# Nanobody substitutions at two helix ends of ribosomal protein bS20

A surface made of small, uncharged residues offers a binder little to grip. This site on small ribosomal subunit protein bS20, from Candidatus Dojkabacteria, posed that problem: two helix ends and their adjoining loops, lined with alanine, serine, threonine and glycine alongside an isoleucine and a valine. All structures and binding effects described here were computed, and none was measured.

Target sequence: MANTTSAKKAVRVSERRRSVNTRVSNSFKQARKAVTDAISAGDVKTAKSSLPKAYSQIDMAAKKGVIHKNTASRYKSRLSAKVKSAEATA

Starting nanobody (VHH) sequence: EVKLVESGGGLVQPGGSLRLSCAASGSNVKIARMGWYRQTPGKQRDLVADIRYSGKTNYGDSVKGRFTISRDNTKNTVYLQMNSLKPEDTAVYYCYGRTFFGDDYWGQGTQVTVSS

In silico complex, binder last:
Amino acid sequence: MANTTSAKKAVRVSERRRSVNTRVSNSFKQARKAVTDAISAGDVKTAKSSLPKAYSQIDMAAKKGVIHKNTASRYKSRLSAKVKSAEATA
Amino acid sequence: EVKLVESGGGLVQPGGSLRLSCAASGSNVKIARMGWYRQTPGKQRDLVADIRYSGKTNYGDSVKGRFTISRDNTKNTVYLQMNSLKPEDTAVYYCYGRTFFGDDYWGQGTQVTVSS
């Protein structure tokens, strides 16, 4: 008779990974939104000060495999360029 | 999406004055730079004046001392006070806006005619 202990462990591990991935995904999306919302409001200072946290959360998302490393690089580059453009236009 | 709505154009005698207004409406996006360009038939659009969110101004050489640009950031509205108008100022005047994201928007244009 097959042992179901390995199947129960696999379900618990899968559920924890989904929970972590959802939290990591939401965290980096919120951090990016904080930067872009500040830009929309013309608050360049807040946009600049929010950028390090957005980088950290994007890098964490890549570390956890939520996004590919190339995607993380593109998100950081685009976000930095938006802040730079807003700063220059102010 | 941002929409620019111009008003205040028309016909005026040389030496007269006009005041143009342009209101930005749409989303909550703030407009970093607002201003005015003008175009006569067969020529490209020329900068008349622009004003940054900070209040810093920039004027075309032909209008310095005669035109004054200002803005009200709470209304997302730019104003152009045009004094000592000359026949050479006859053109279609276009409102221009650039968001902090770098997106450009143009109004439909308003005709200013200085009769000679």

Numbering is sequential along each chain and follows no antibody scheme. In the starting model, binder Lys30 and Ala32 in CDR1 met target Ser40, Ala41 and Thr89, while Arg52 in CDR2 reached the target's C-terminal end. Phe100 and Phe101 in CDR3 lay across the two helices. Each variant was made from, and compared with, the best design up to that point, termed the working design.

## The surface around target Ile39 and Ser40

For binder Phe100 to Tyr with Phe101 to His, the predicted result was improved binding. Tyr100 retained the phenylalanine's packing against target Ile39, Gly42, Val44, Ala86 and Ala90. His101 gave up contact with target Lys82 but still covered Thr36, Ile39 and Ser40, adding hydrogen bonds to the Thr36 and Ser40 backbone and the Ser40 side chain. A polar ring plausibly suited this helix end, although the two effects were not separated. Both substitutions were carried forward.

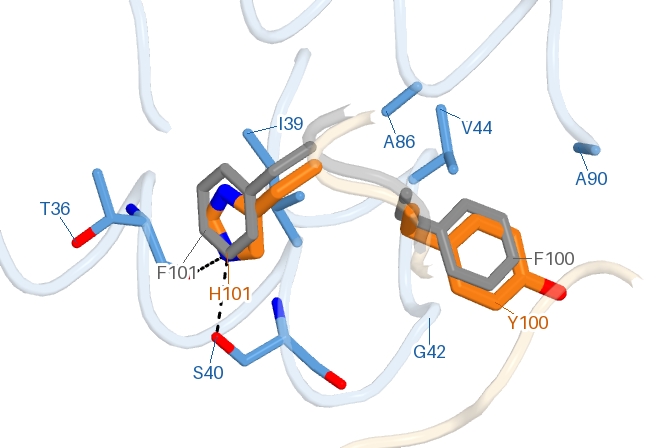
Phe100 to Tyr and Phe101 to His near target Thr36, Ile39, Ser40 and Val44, with old side chains gray, new ones orange and target residues blue. Throughout, dashed lines are the polar contacts of just the one model drawn; some don't hold up in repeat predictions, and the text doesn't count them.

The next substitution, Val29 to Gln in CDR1, was predicted to help binding. Valine had only grazed target Ser40, whereas glutamine packed against it, probably owing to its longer reach. Gln29 joined the working design.

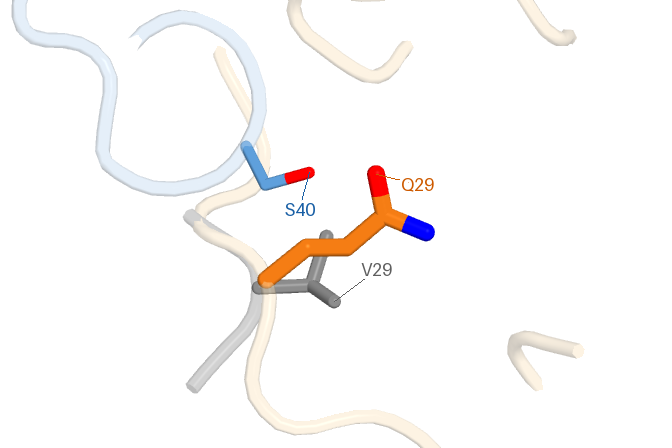
Val29 to Gln beside target Ser40.

## The target's C-terminal end and the CDR1 loop

Introducing Arg52 to Leu in CDR2 lowered predicted binding sharply. Arginine had hydrogen-bonded to the backbone of target Ala90, and without it the binder could not be placed reliably. Leucine is shorter and has no side-chain donor, which may explain the loss. Arg52 was retained.

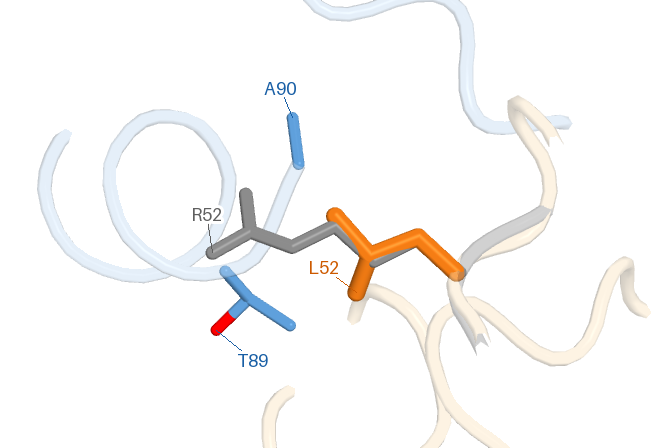
Arg52 to Leu near target Thr89 and Ala90, with the variant overlaid on the earlier pose.

With binder Arg33 to Tyr and Tyr100 to Asn, computed binding was far worse. The nanobody adopted a different pose, in which Tyr33 rested on target Ser85 and Ala88 in place of arginine's hydrogen bond to the Thr89 backbone. Asn100 made no lasting contact where tyrosine had spanned both helix ends. Either loss could have displaced the binder, and neither substitution was kept.

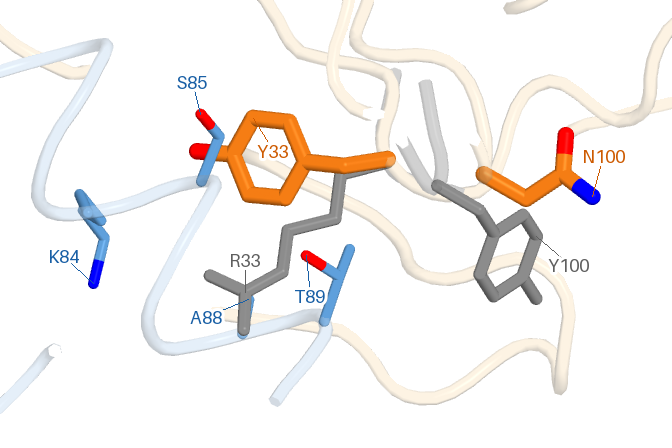
Arg33 to Tyr and Tyr100 to Asn near target Ser85, Ala88 and Thr89, with the old binder overlaid on the new pose.

A CDR1 pair, Lys30 to Arg and Arg33 to Gly, was predicted to hurt binding. Arg30 preserved lysine's backbone pairing with target Ser40 and packing on Ala41, and added a hydrogen bond to the Ala41 backbone. Gly33 lost the bond to the target Thr89 backbone, although binder Tyr100 now touched that residue. The missing arginine seemed the likelier cause, and the pair was set aside.

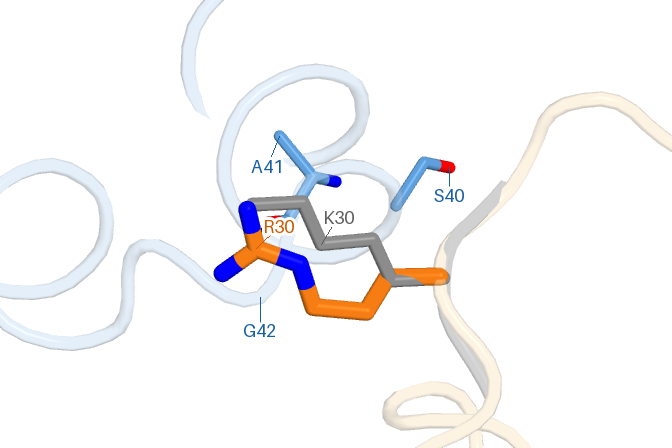
Lys30 to Arg beside target Ser40, Ala41 and Gly42.

## The center of CDR3

Introducing Tyr100 to His and His101 to Tyr greatly reduced predicted binding. The exchange left no credible model of the complex. Position 100 had covered a largely nonpolar patch of the target, while position 101 had hydrogen-bonded to Thr36 and Ser40, so each ring may have been mismatched to its new surroundings. The previous arrangement was kept.

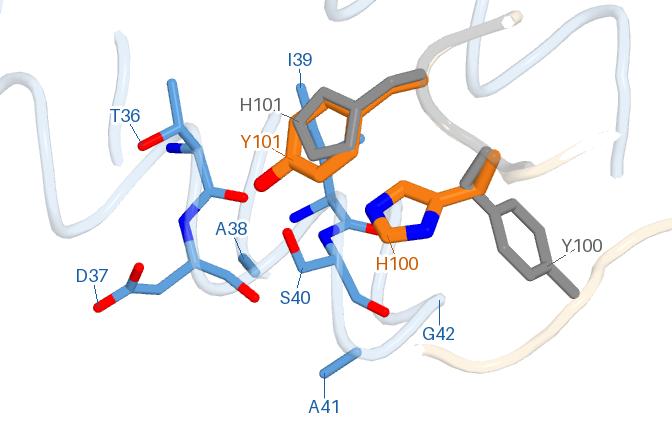
Tyr100 to His and His101 to Tyr near target Thr36, Ile39, Ser40 and Gly42, with the variant overlaid on the earlier pose.

For binder Thr99 to Asp, the computed result was weaker binding. Both residues merely brushed target Thr89, but binder His101 lost its packing and backbone hydrogen bond at target Thr36. This suggested an indirect effect on the shape of CDR3, and Thr99 stayed.

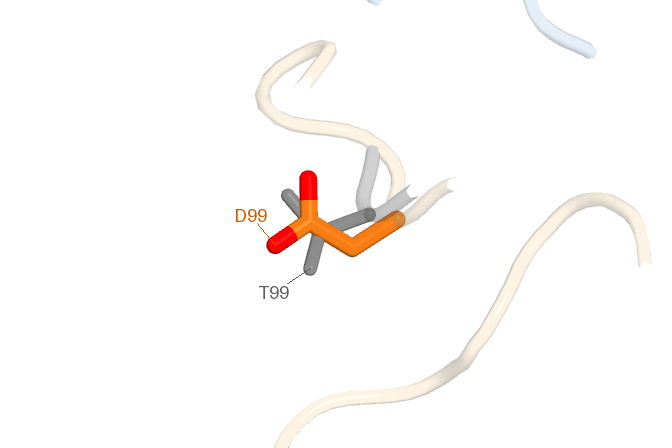
Thr99 to Asp, with no target residue near enough to be drawn.

The single substitution Tyr100 to Ser was predicted to harm binding severely. No dependable pose was obtained. Serine retains a hydroxyl but lacks the ring that had stretched from target Ile39 and Val44 to Ala86 and Ala90, and it was presumably too small to cover that patch. It was rejected.

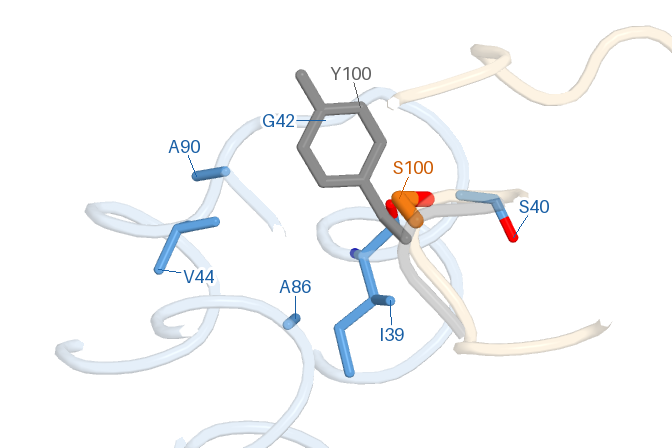
Tyr100 to Ser near target Ile39, Val44, Ala86 and Ala90, with the variant overlaid on the earlier pose.

## The flanks at target Ala41 and Thr89

Introducing binder Lys30 to Arg with Arg98 to Lys raised predicted binding. Arg30 kept the backbone pairing with target Ser40, again added a hydrogen bond to the Ala41 backbone, and extended its packing from Ala41 to Gly42. Lys98 in CDR3 lay against target Thr89, as arginine had. The new contacts pointed to Arg30, whose guanidinium group is well suited to exposed carbonyls, but neither substitution was tested alone. Both entered the working design.

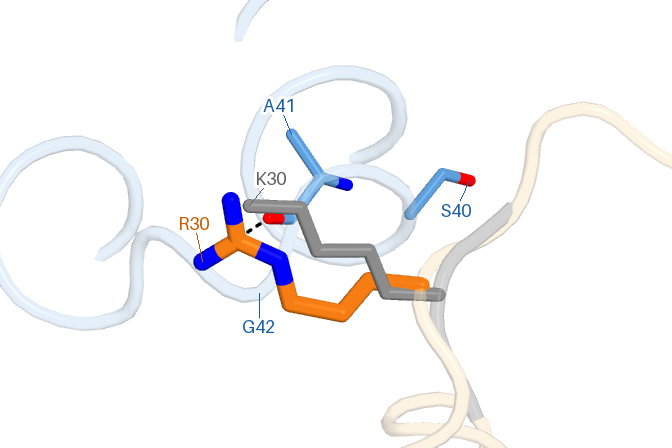
Lys30 to Arg next to target Ser40, Ala41 and Gly42.

With Lys98 to Glu and Tyr100 to Asn, modelled binding was much worse. The binder had no well-defined position on the target. The variant reversed a charge beside target Thr89 and also removed the ring between the helices, so the cost of the glutamate itself remained unknown. Both were dropped.

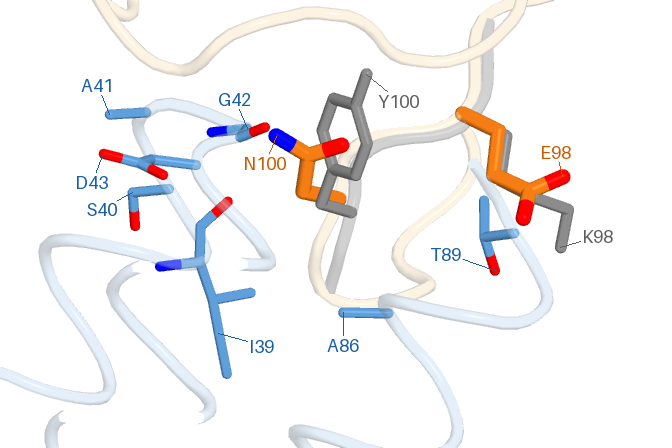
Lys98 to Glu and Tyr100 to Asn near target Ile39, Gly42, Ala86 and Thr89, with the variant overlaid on the earlier pose.

Binder Thr99 to Leu was predicted to weaken binding greatly. Leucine made the same marginal contact with target Thr89, but packing was lost elsewhere: binder Arg30 from target Gly42, Tyr100 from Val44, and His101 from Ile39. Since charged and hydrophobic replacements had both disturbed other residues, the small, β-branched threonine probably helped to set the loop's conformation. It remained in place.

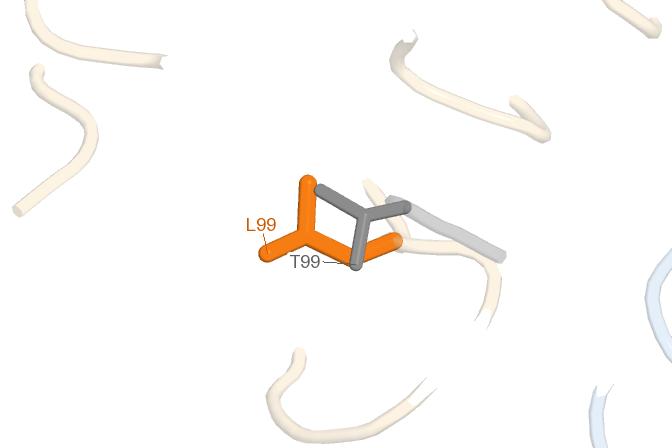
Thr99 to Leu, with no target residue within drawing distance.

## The patch between the helices and its rim

Introducing binder Arg33 to His and Tyr100 to Leu caused a large fall in predicted binding. The complex could not be modelled with confidence. In the working design, Arg33 packed on target Thr89 and hydrogen-bonded to the Ala88 and Thr89 backbone. Histidine may have been too short for this role, and leucine may have been a poor substitute for a flat ring. Neither was adopted.

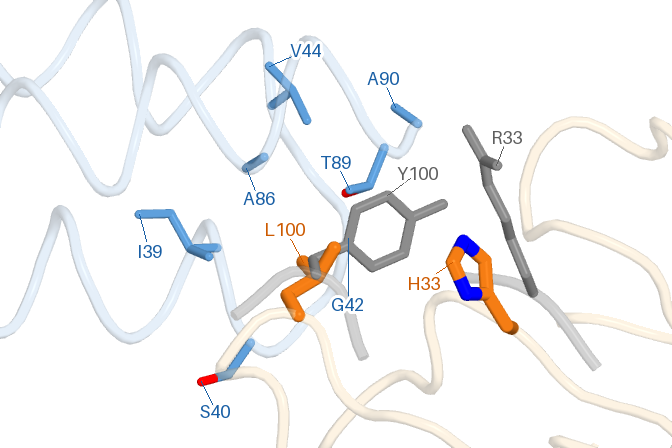
Arg33 to His and Tyr100 to Leu near target Ile39, Val44, Thr89 and Ala90.

For Tyr100 to Phe, the prediction was poorer binding. The ring touched the same target residues, and binder Ala32 gained contact with Thr89. However, binder Arg30 lost its bond to the target Ala41 backbone and its packing on Gly42, and Arg33 lost its bond to the Ala88 backbone. Tyrosine's hydroxyl had no evident hydrogen-bond partner on the target, so local contacts did not explain its advantage. Tyr100 was kept.

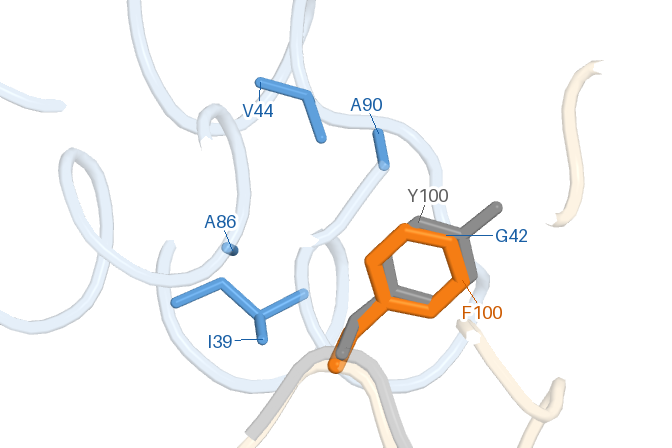
Tyr100 to Phe against target Ile39, Gly42, Val44, Ala86 and Ala90.

Another substitution at this position, Tyr100 to Ile, was predicted to be highly detrimental. It gave no reliable pose and was discarded. Hydrophobicity alone therefore appeared insufficient, and the patch around target Gly42 seemed to require the length and flat face of a large aromatic ring.

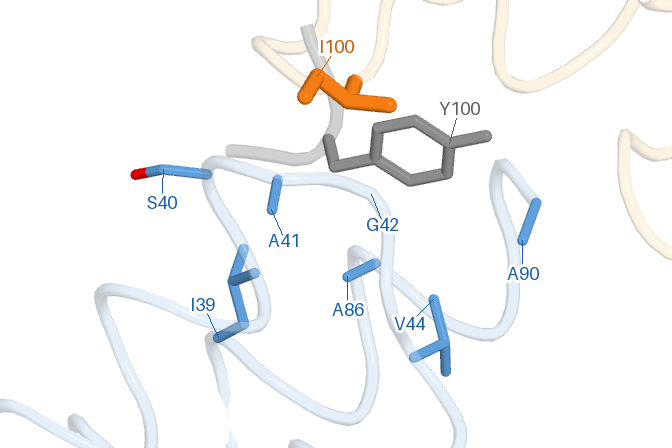
Tyr100 to Ile near target Ile39, Gly42, Val44, Ala86 and Ala90.

Introducing binder Arg30 to Leu with His101 to Tyr lowered computed binding steeply. The binder's placement became uncertain. Leucine could not supply arginine's side-chain bond to the target Ala41 backbone, and the longer tyrosine may not have reproduced histidine's bond to Ser40. The contributions could not be distinguished, and the working design stood.

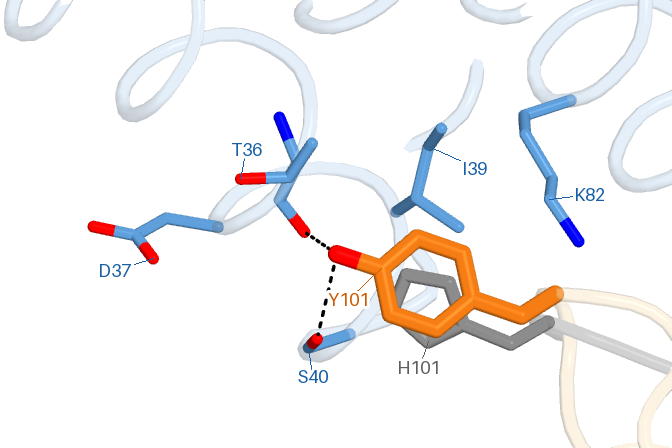
His101 to Tyr near target Thr36, Ile39, Ser40 and Lys82.

## The helix end from target Ser85 to Thr89 and its CDR partners

With binder Arg33 to Phe, predicted binding was far weaker. Phenylalanine still packed on target Thr89 but could not hydrogen-bond to the Ala88 and Thr89 backbone. Binder Arg30 also lost contact with target Gly42, as did Lys98 with Thr89. Carbonyls at a helix's C-terminal end lack their usual partners, which probably favored a cationic donor over a nonpolar ring. Arg33 was retained.

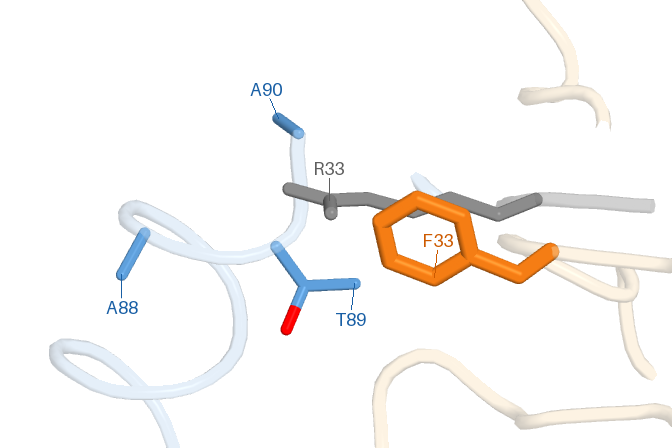
Arg33 to Phe beside target Ala88, Thr89 and Ala90.

The CDR3 pair Tyr100 to Phe and His101 to Asn was predicted to impair binding heavily. No convincing pose emerged, and the pair was abandoned. Phe100 alone had cost less and preserved a pose, suggesting that Asn101 added to the damage. Its amide can form hydrogen bonds but offers less surface than histidine for packing on target Thr36, Ile39 and Ser40.

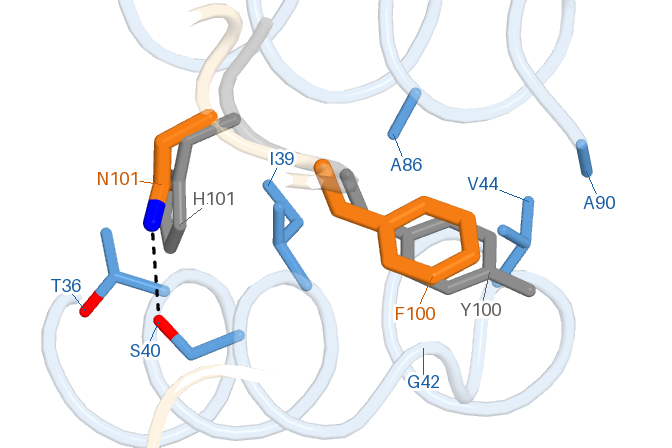
Tyr100 to Phe and His101 to Asn near target Thr36, Ile39, Ser40 and Val44.

Introducing binder Arg33 to Thr reduced predicted binding. Threonine scarcely reached target Thr89 and made neither of arginine's backbone hydrogen bonds. Binder Tyr100 gained packing on Thr89, while Lys98 lost it. The decline was smaller than with phenylalanine, perhaps because a small side chain was easier to accommodate. The working design was unchanged.

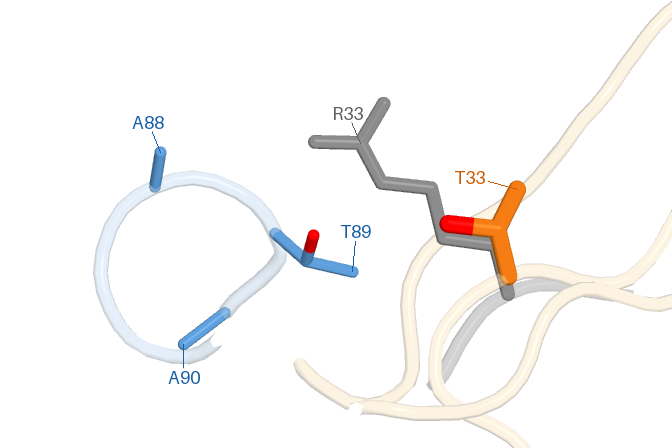
Arg33 to Thr beside target Ala88, Thr89 and Ala90.

For Gly102 to Thr in CDR3, the computed result was stronger binding. Glycine had made no persistent contact, whereas threonine packed against target Ser85. The side chain probably extended the interface along this helix and may also have stiffened the loop. Thr102 was carried forward.

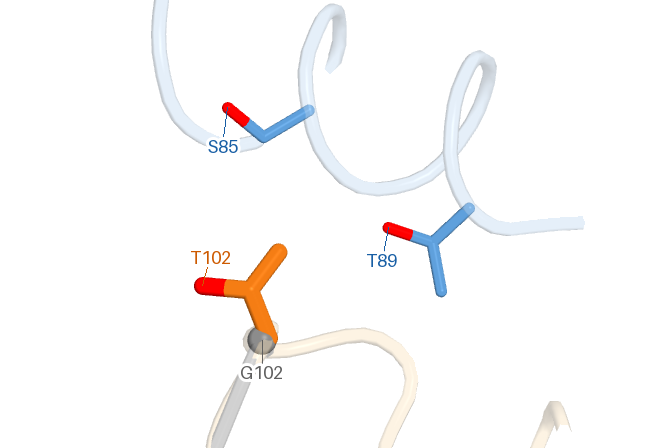
Gly102 to Thr near target Ser85 and Thr89.

## The assembled interface

The best design carried Gln29, Arg30, Lys98, Tyr100, His101 and Thr102 in place of the starting residues. It had a confidently modelled interface and was predicted to bind far better than the starting nanobody.

Final sequence: EVKLVESGGGLVQPGGSLRLSCAASGSNQRIARMGWYRQTPGKQRDLVADIRYSGKTNYGDSVKGRFTISRDNTKNTVYLQMNSLKPEDTAVYYCYGKTYHTDDYWGQGTQVTVSS

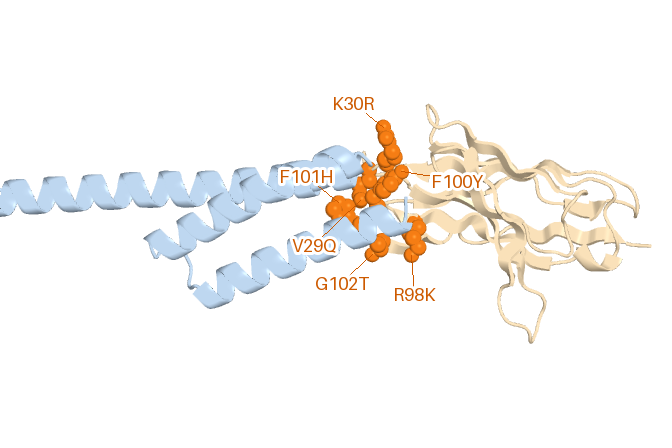
The whole final complex, with the target pale blue, the binder pale orange and side chains that differ from the start shown as orange spheres.

The predictions favored an aromatic center surrounded by hydrogen bonds to the target's backbone. Binder position 100 needed a large ring, preferably tyrosine, over target Ile39, Gly42, Val44 and Ala90. Histidine at 101 combined packing with hydrogen bonds at target Thr36 and Ser40. Long, cationic donors suited the helix ends, with binder Arg30 at target Ala41, Arg33 at Ala88 and Thr89, and Arg52 at Ala90.

At the margins, the models favored binder Lys98 against target Thr89, as part of a pair, and Thr102 against Ser85. Gln29 helped when introduced, although it was not among the final contacts. The predictions argued against small or aliphatic residues at binder position 100, against exchanging the rings at 100 and 101, and against removing Arg33 or Arg52. They also favored leaving Thr99 alone, since both replacements disrupted other contacts even though the residue itself hardly met the target.